How side-chain swaps reshape a nanobody's predicted interface

The target is a DUF4157 domain-containing protein from a Chitinophagaceae bacterium.

Target sequence: MKVRIKEKSIFAKLAAYNLKAQKMALVIGKTIHLHNATREEFLSNKKWVRHEITHVKQYQQKGFIRFILSYLMETFNMSYEFNRYELEAIKNERILDDVEFVD

Starting nanobody sequence: QVQLVESGGGLVQAGGSLRLSCAASGFTVNDYHTWWYRQAPGKEREWVAAIIAGRDITWYADSVKGRFTISRDNAKNTVYLQMNSLKPEDTAVYYCNVQKPQIGGVGPEYWGQGTQVTVSA

This is the structural model for those sequences.
Amino acid sequence: MKVRIKEKSIFAKLAAYNLKAQKMALVIGKTIHLHNATREEFLSNKKWVRHEITHVKQYQQKGFIRFILSYLMETFNMSYEFNRYELEAIKNERILDDVEFVD
Amino acid sequence: QVQLVESGGGLVQAGGSLRLSCAASGFTVNDYHTWWYRQAPGKEREWVAAIIAGRDITWYADSVKGRFTISRDNAKNTVYLQMNSLKPEDTAVYYCNVQKPQIGGVGPEYWGQGTQVTVSA
Repeated sequence: MKVRIKEKSIFAKLAAYNLKAQKMALVIGKTIHLHNATREEFLSNKKWVRHEITHVKQYQQKGFIRFILSYLMETFNMSYEFNRYELEAIKNERILDDVEFVD
Repeated sequence: QVQLVESGGGLVQAGGSLRLSCAASGFTVNDYHTWWYRQAPGKEREWVAAIIAGRDITWYADSVKGRFTISRDNAKNTVYLQMNSLKPEDTAVYYCNVQKPQIGGVGPEYWGQGTQVTVSA
């Protein structure tokens, strides 16, 4: 599976602002958008990589629009902390998974 | 200074029970995801149970599901692993691991030194 990394992303910057985070990785489709983190910094943190790759796989499994809608419905119905897609990503941080990154 | 101390390991006969403790100091254990791992001689370290920061959401590996229970006592700042119906294949060094949740990233992680569990036939 080929995944793109985009540094200095405006989308990740906006997400960081709204969630009051200093650093941010935001997945949109097969692209991991970074704010206040370099490609090297992100790739050196294997758990962070696995977390975001889980979201890439969730997009692939459900489709772009369906995943976004399902994710938002989970957040409204179950709160962010109980969002099943985030819990799945946390669990997968402990599972080794190899992915090819492209620019 | 952050510290994790495991205790409660020992020698037990098959079918017996043990309760492991992971006592935390220097931080509030409820703010961290807590994982129990084990490593048998000659094998890779594997997770067996987890409890989510601030929540009573728990996960178990298939090999221990129904036999092991993870819990947290915030008053004692301690996470427990209750191990019932122990089998010889449960013999391992058991490690406590904590990791702080971080929005948009992955937070700091700490390990204990481990406690030996030996289950005799």

Each structure and each outcome below is computed, a prediction of how the two proteins meet rather than a laboratory result, and residues are numbered sequentially along each chain shown.

The first mutant is I57L+Q99Y. In the starting design, the first reference, the nanobody's I57 sits in CDR2 and only grazes the target's L87, while Q99 in CDR3 hydrogen-bonds to the target's R94. Predicted binding is weaker, so the reference stays. The model finds no firm placement for either new side chain. One likely reason is size, since Y99 is much bulkier than the Q it replaces, but the two swaps are not separated here.

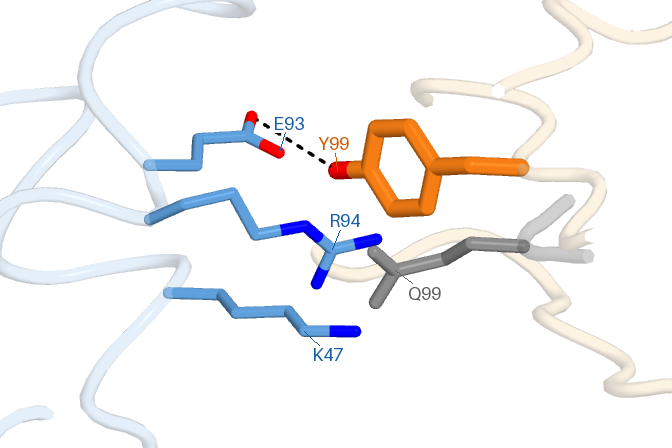
Q99Y near the target's K47, E93 and R94, with the old side chain in gray, the new one in orange and the target's residues in blue. The close-ups each come from a single predicted structure, whose polar contacts are dashed; the description keeps to bonds found in a majority of the models.

Next comes Q99E+V106T. Q99 again starts with its hydrogen bond to the target's R94, and V106, also in CDR3, rests against the target's K47 and W48. The mutant scores below the reference and is dropped. Neither new side chain settles into a reliable position. An acid at 99 ought to suit the positive charge of R94, so charge alone does not explain the result. T106 is more polar than V, which may suit W48 less well.

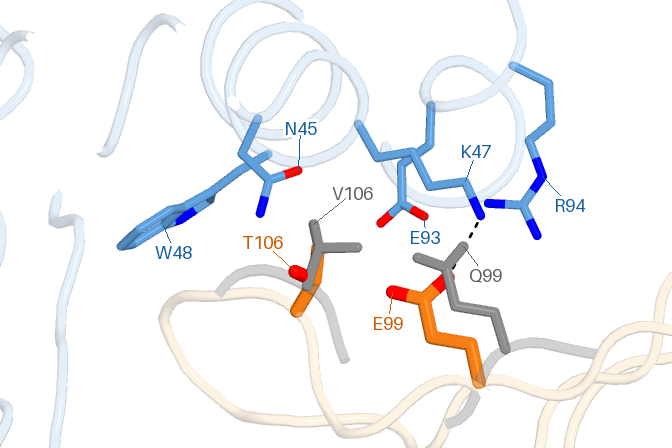
Q99E and V106T beside the target's N45, K47, W48, E93 and R94.

The third mutant, N97Y+Q99W, changes two CDR3 residues that both hydrogen-bond to the target's R94 in the reference. The pair is predicted to impair binding, and the reference is unchanged. The pose of both aromatic side chains is uncertain, so no new contacts can be read from it. Each swap trades a modest polar side chain for a large ring, and the likely cost is a poor fit where polar contacts were being made.

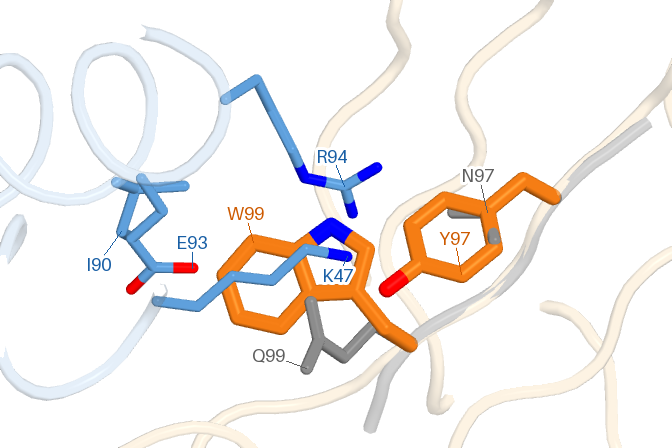
Q99W and N97Y laid onto the earlier design's pose, with the target's K47, I90, E93 and R94.

I52Y+V106T joins a CDR2 swap to one in CDR3. I52 has no steady contact with the target, whereas V106 lies against the target's K47 and W48. The outcome is a predicted loss, and nothing is carried forward. The model is unsure where Y52 and T106 go. The added polarity at 106 may again be unhelpful, but T106 has so far appeared only with a partner, so its own effect remains open.

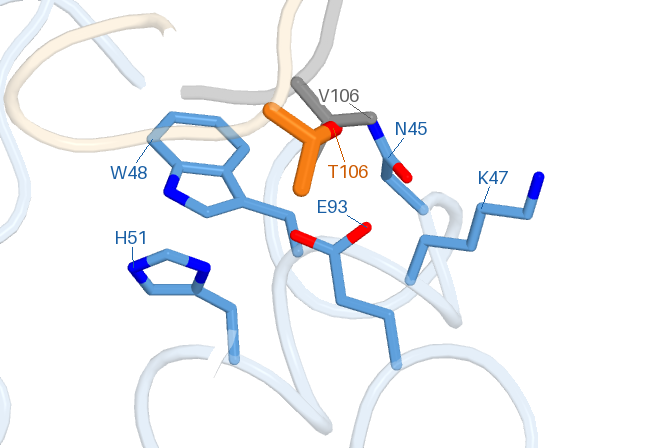
V106T near the target's N45, K47, W48, H51 and E93.

G104R is a single swap in CDR3. G104 has no side chain to offer, but its backbone hydrogen-bonds to the backbone of the target's A25 and also to the target's W48. The swap is expected to reduce affinity, and the reference keeps its G. No dependable placement emerges for R104. Because nothing else changed, the loss belongs to this swap, probably because a long, charged side chain has to fit where there was none.

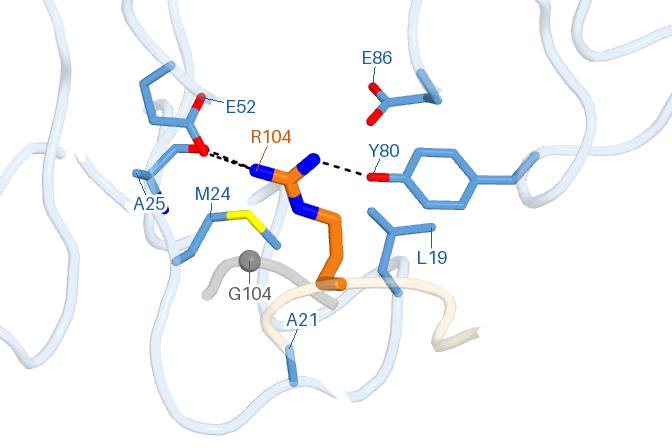
G104R near the target's L19, A21, M24, A25, E52, Y80 and E86.

The mutant R55G+G105W removes a side chain in CDR2 and adds one in CDR3. R55 lies against the target's F82, and G105 makes only slight contact with the target's W48. This mutant scores far above the reference and replaces it, so both swaps are carried forward. G55 now just brushes F82, while W105 covers the target's K23 and W48. Nearby, V106 gains a backbone hydrogen bond to the target's N45 and contacts with H51 and E93, though N97 loses its hydrogen bond to R94. The new aromatic surface against W48 is a plausible source of the gain, but the swaps were not tested apart.

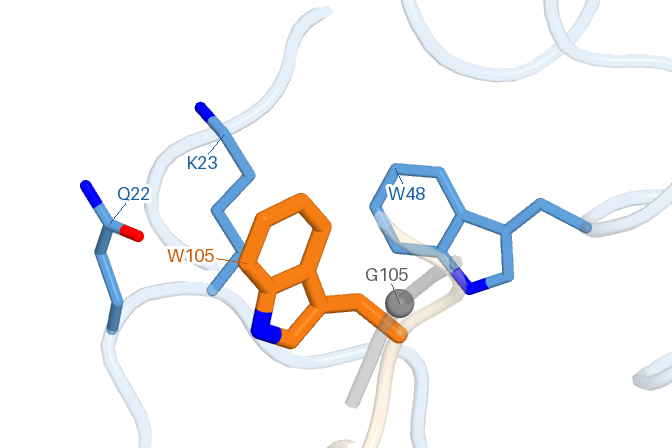
G105W near the target's Q22, K23 and W48.

Q99N is tried alone on the new reference, where Q99 still hydrogen-bonds to the target's R94. It is predicted to improve binding, and N99 joins the reference. The shorter side chain keeps the hydrogen bond to R94. Elsewhere, W35 picks up the target's I90, while W47 loses K91 and I52 loses L87. The likely reason is size: N offers the same kind of polar group as Q in a smaller package.

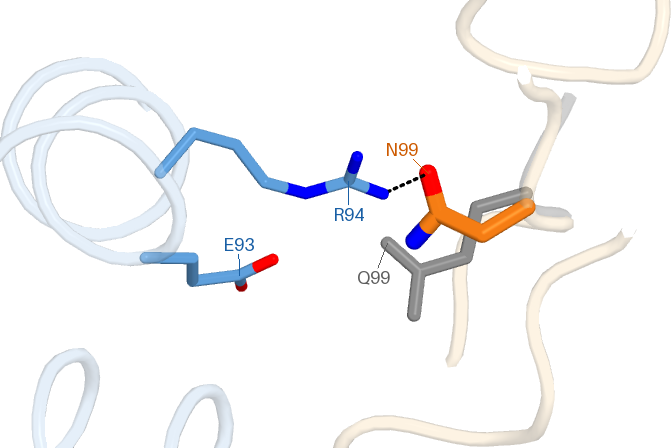
Q99N beside the target's E93 and R94.

I52L+G104Y returns to two earlier positions. In the current reference I52 lightly touches the target's F82 and L87, and the backbone of G104 bonds to A25 and W48. Predicted binding is much weaker, and the reference stands. L52 makes slight contact with L87 and I90. Y104 reaches the target's L19, M24 and Y80 and keeps the backbone bond to A25, but the bond to W48 is gone, as are H33's contact with I90 and I103's with Y80. The bulk of Y104 probably disturbs its surroundings, although L52 may contribute.

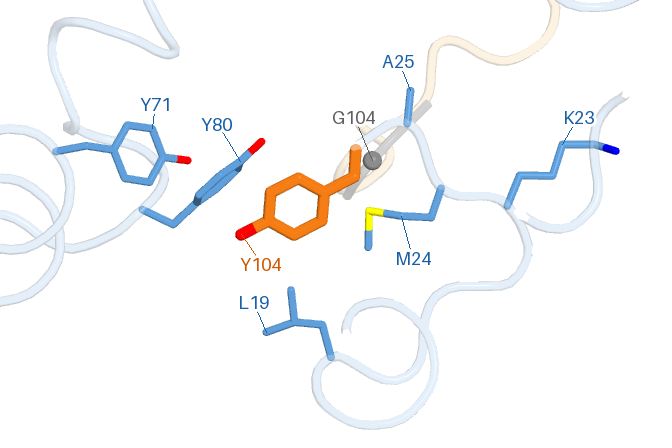
G104Y near the target's L19, K23, M24, A25, Y71 and Y80.

W59E is a single swap in CDR2. W59 spreads across the target's L87, I90 and K91. The result is a large predicted loss, and W59 is kept. E59 does form a salt bridge with the target's K91, but it no longer touches L87 or I90. One charge pair apparently does not repay the loss of a broad aromatic surface against those two greasy residues.

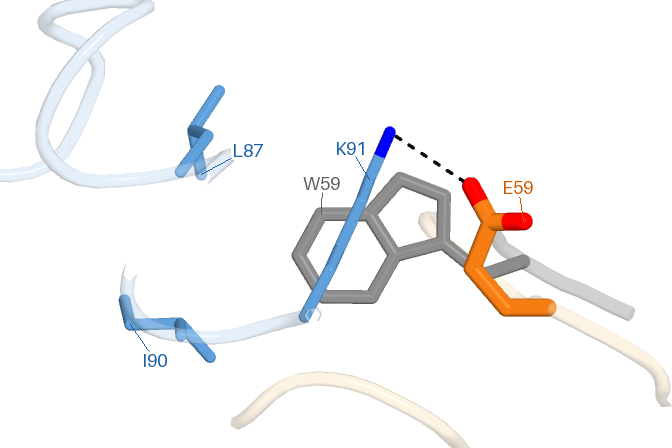
W59E beside the target's L87, I90 and K91.

A53T+N97Y pairs CDR2 with CDR3. A53 only skims the target's F82, and N97 hydrogen-bonds to the target's R94 in this reference. The mutant scores far below the reference and is set aside. Neither T53 nor Y97 finds a trustworthy position. The bulky ring at 97 is a reasonable suspect, because it replaces a small polar side chain, but the pairing leaves the share of each swap unknown.

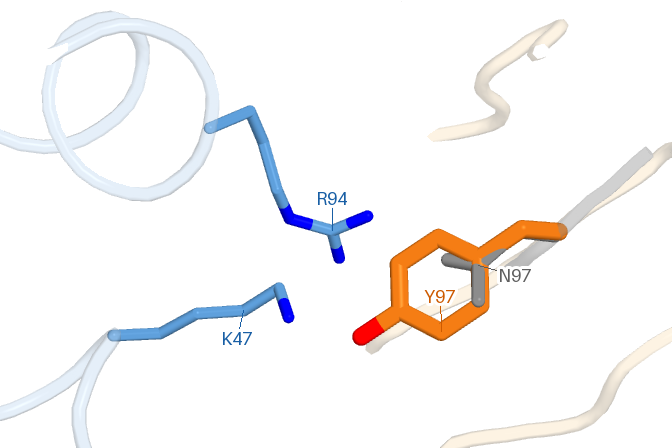
N97Y laid onto the earlier design's pose, with the target's K47 and R94.

I57R+G104E puts charge at two places. I57 now rests against the target's F82 and L87, and the backbone of G104 holds its bonds to A25 and W48. Together the swaps are expected to reduce affinity by a wide margin, so the reference remains. Both new side chains are left without a clear pose. R57 brings charge to a greasy contact and E104 adds bulk at a G, so either could do harm.

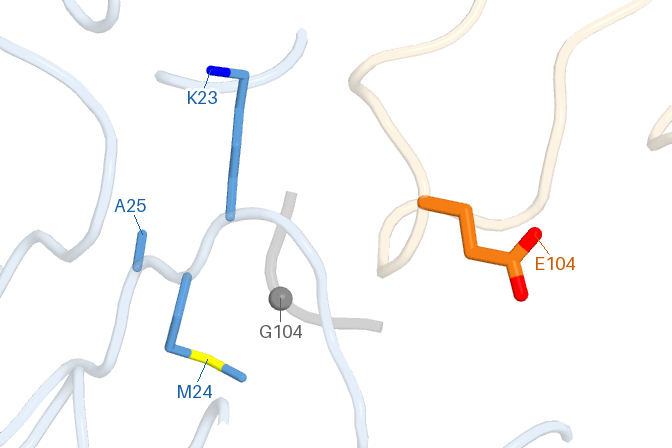
G104E laid onto the earlier design's pose, with the target's K23, M24 and A25.

G104V tests a smaller, uncharged side chain at 104, again starting from a G whose backbone bonds to the target's A25 and W48. Predicted binding falls sharply, and G104 is retained. V104 touches the target's M24 and keeps the bond to A25, but the one to W48 disappears. I103 also loses L19 and Y80, while N99 gains contact with K47. With no partner to share the blame, even this modest side chain seems too large here.

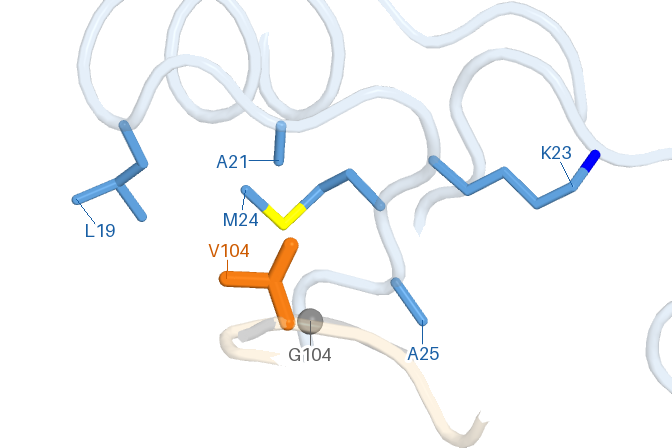
G104V near the target's L19, A21, K23, M24 and A25.

W35Q+I103V changes CDR1 and CDR3. W35 lies against the target's I90 and R94, and I103 against the target's L19 and Y80. This is a large predicted loss, with no change to the reference. Q35 hydrogen-bonds to R94 but gives up I90, and V103 still meets both L19 and Y80. V106 loses its contact with E93. Loss of aromatic surface at 35 may matter most, yet V103 cannot be cleared.

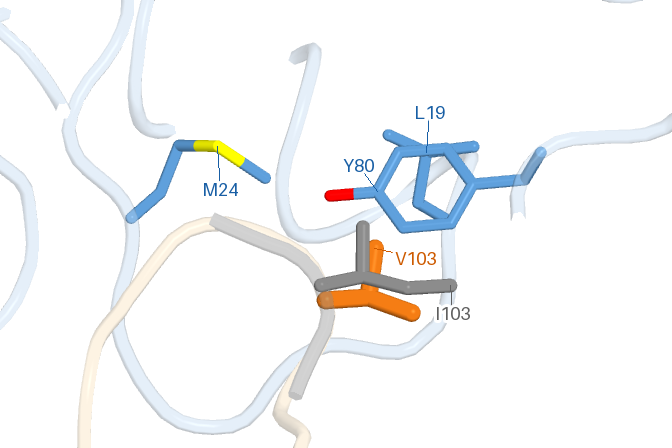
I103V near the target's L19, M24 and Y80.

A53I+I103S keeps attention on the same two loops, CDR2 and CDR3. A53 barely reaches the target's F82, while I103 sits on the target's L19 and Y80. The mutant is predicted to impair binding severely, and neither swap is kept. The new side chains have no settled pose. S103 is small and polar where the reference has a larger greasy side chain, which probably hurts, though I53 was changed at the same time.

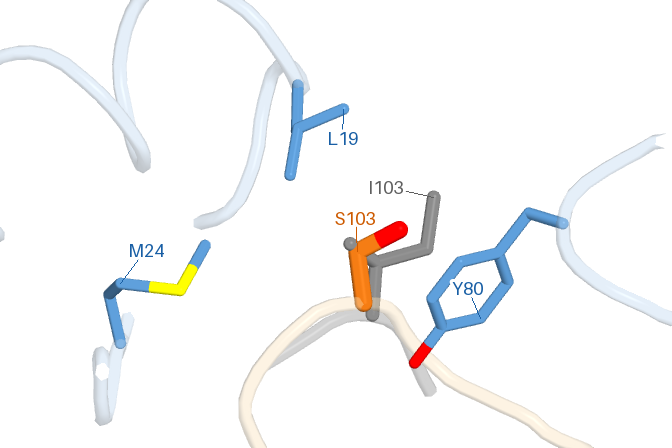
I103S near the target's L19, M24 and Y80.

I57L+E109D makes two conservative swaps. I57 touches the target's F82 and L87, and E109 in CDR3 forms salt bridges with the target's K47 and R94. The pair scores above the reference, so L57 and D109 are both carried forward. L57 keeps L87 but not F82, and D109 still touches K47 without a salt bridge. Elsewhere, Y37 gains a hydrogen bond to K47, N99 a contact with K47 and G107 a backbone hydrogen bond to N45, while I103 loses Y80. These mixed changes do not clearly explain the gain, nor show which swap supplies it.

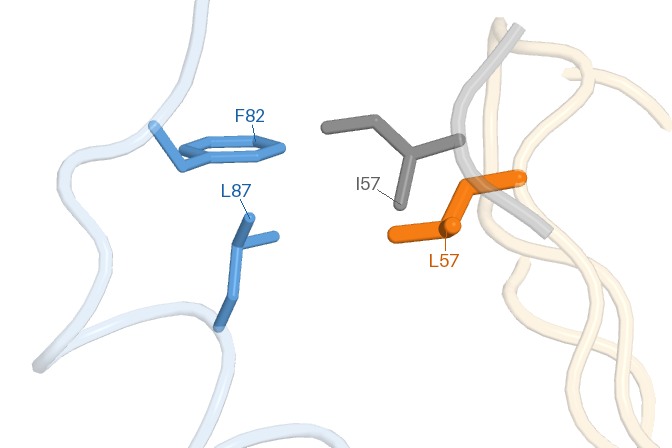
I57L beside the target's F82 and L87.

L57N+G107R starts from that updated reference, in which L57 meets the target's L87 and the backbone of G107 hydrogen-bonds to the target's N45. Predicted binding is far weaker, and the reference is unchanged. The model cannot place N57 or R107 with confidence. N57 is polar where a greasy side chain met L87, and R107 brings bulk and charge to a G. Both are plausible problems, and they cannot be told apart.

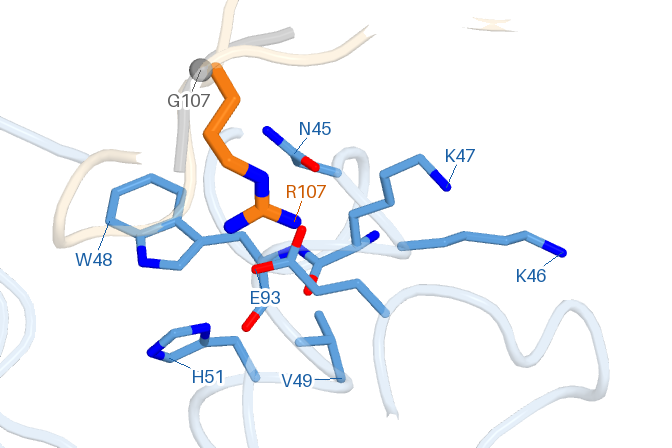
G107R laid onto the earlier design's pose, with the target's N45, K46, K47, W48, V49, H51 and E93.

I52L+I103P is the last mutant. I52 makes a glancing contact with the target's L87, and I103 rests on the target's L19. The outcome is a large predicted loss, and both swaps are rejected. L52 touches L87 as lightly as before, and P103 meets L19 and Y80. Y37 trades its hydrogen bond to K47 for one to R94, W47 gains K91 and W59 gains L87, but W35 loses K47 and E93. The contacts alone do not account for so large a drop.

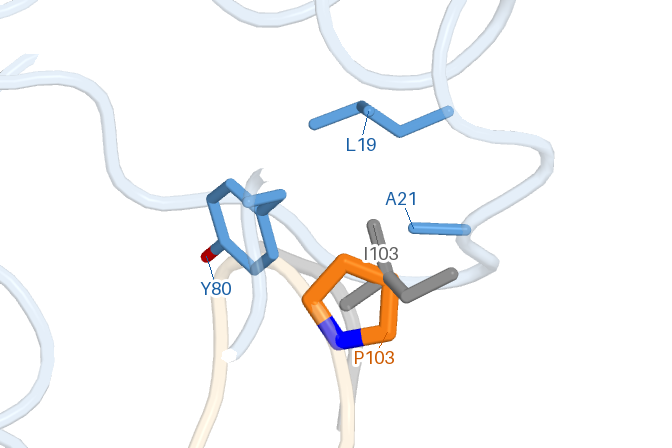
I103P near the target's L19, A21 and Y80.

The best design is therefore the reference that entered this last comparison. It carries R55G, I57L, Q99N, G105W and E109D, and its predicted binding is far stronger than that of the starting design.

Final nanobody sequence: QVQLVESGGGLVQAGGSLRLSCAASGFTVNDYHTWWYRQAPGKEREWVAAIIAGGDLTWYADSVKGRFTISRDNAKNTVYLQMNSLKPEDTAVYYCNVNKPQIGWVGPDYWGQGTQVTVSA

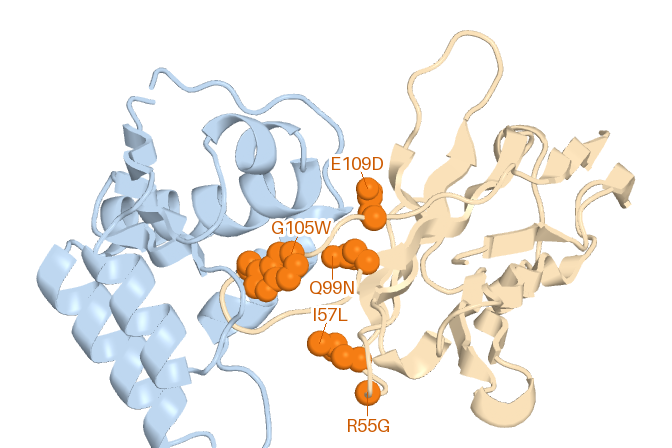
The whole final complex, with the target in pale blue, the binder in pale orange and the side chains that differ from the start as orange spheres.

For this target, the predictions favor a binder that combines broad greasy and aromatic contacts with compact polar ones. W59 should stay aromatic, to cover the target's I90 and K91; an acid there lost heavily on its own. W35 also appears to need its aromatic surface, though its one replacement came with a partner. At 105, W suits the target's K23 and W48, with the caution that it arrived together with R55G.

At 103, I looks best against the target's L19. V, S and P all accompanied large predicted losses, but never alone. V106 seems better left greasy, and 57 favors I or L over N or R, again judging from paired swaps. At 99, a small polar N is the clearest choice, since it gained by itself, while Y, W and E appeared only in losing pairs. N97 likewise looks better small and polar than as Y. D109 works near the target's K47, but its separate value is unknown.

The firmest warning concerns G104, whose backbone meets the target's A25. R and V each lost there alone, and Y and E lost in pairs, so any side chain at that position is best avoided. G107 may need the same care, though R was tried there only alongside another swap. Above all, a new contact or salt bridge is not enough if it costs the shape and surface that already fit.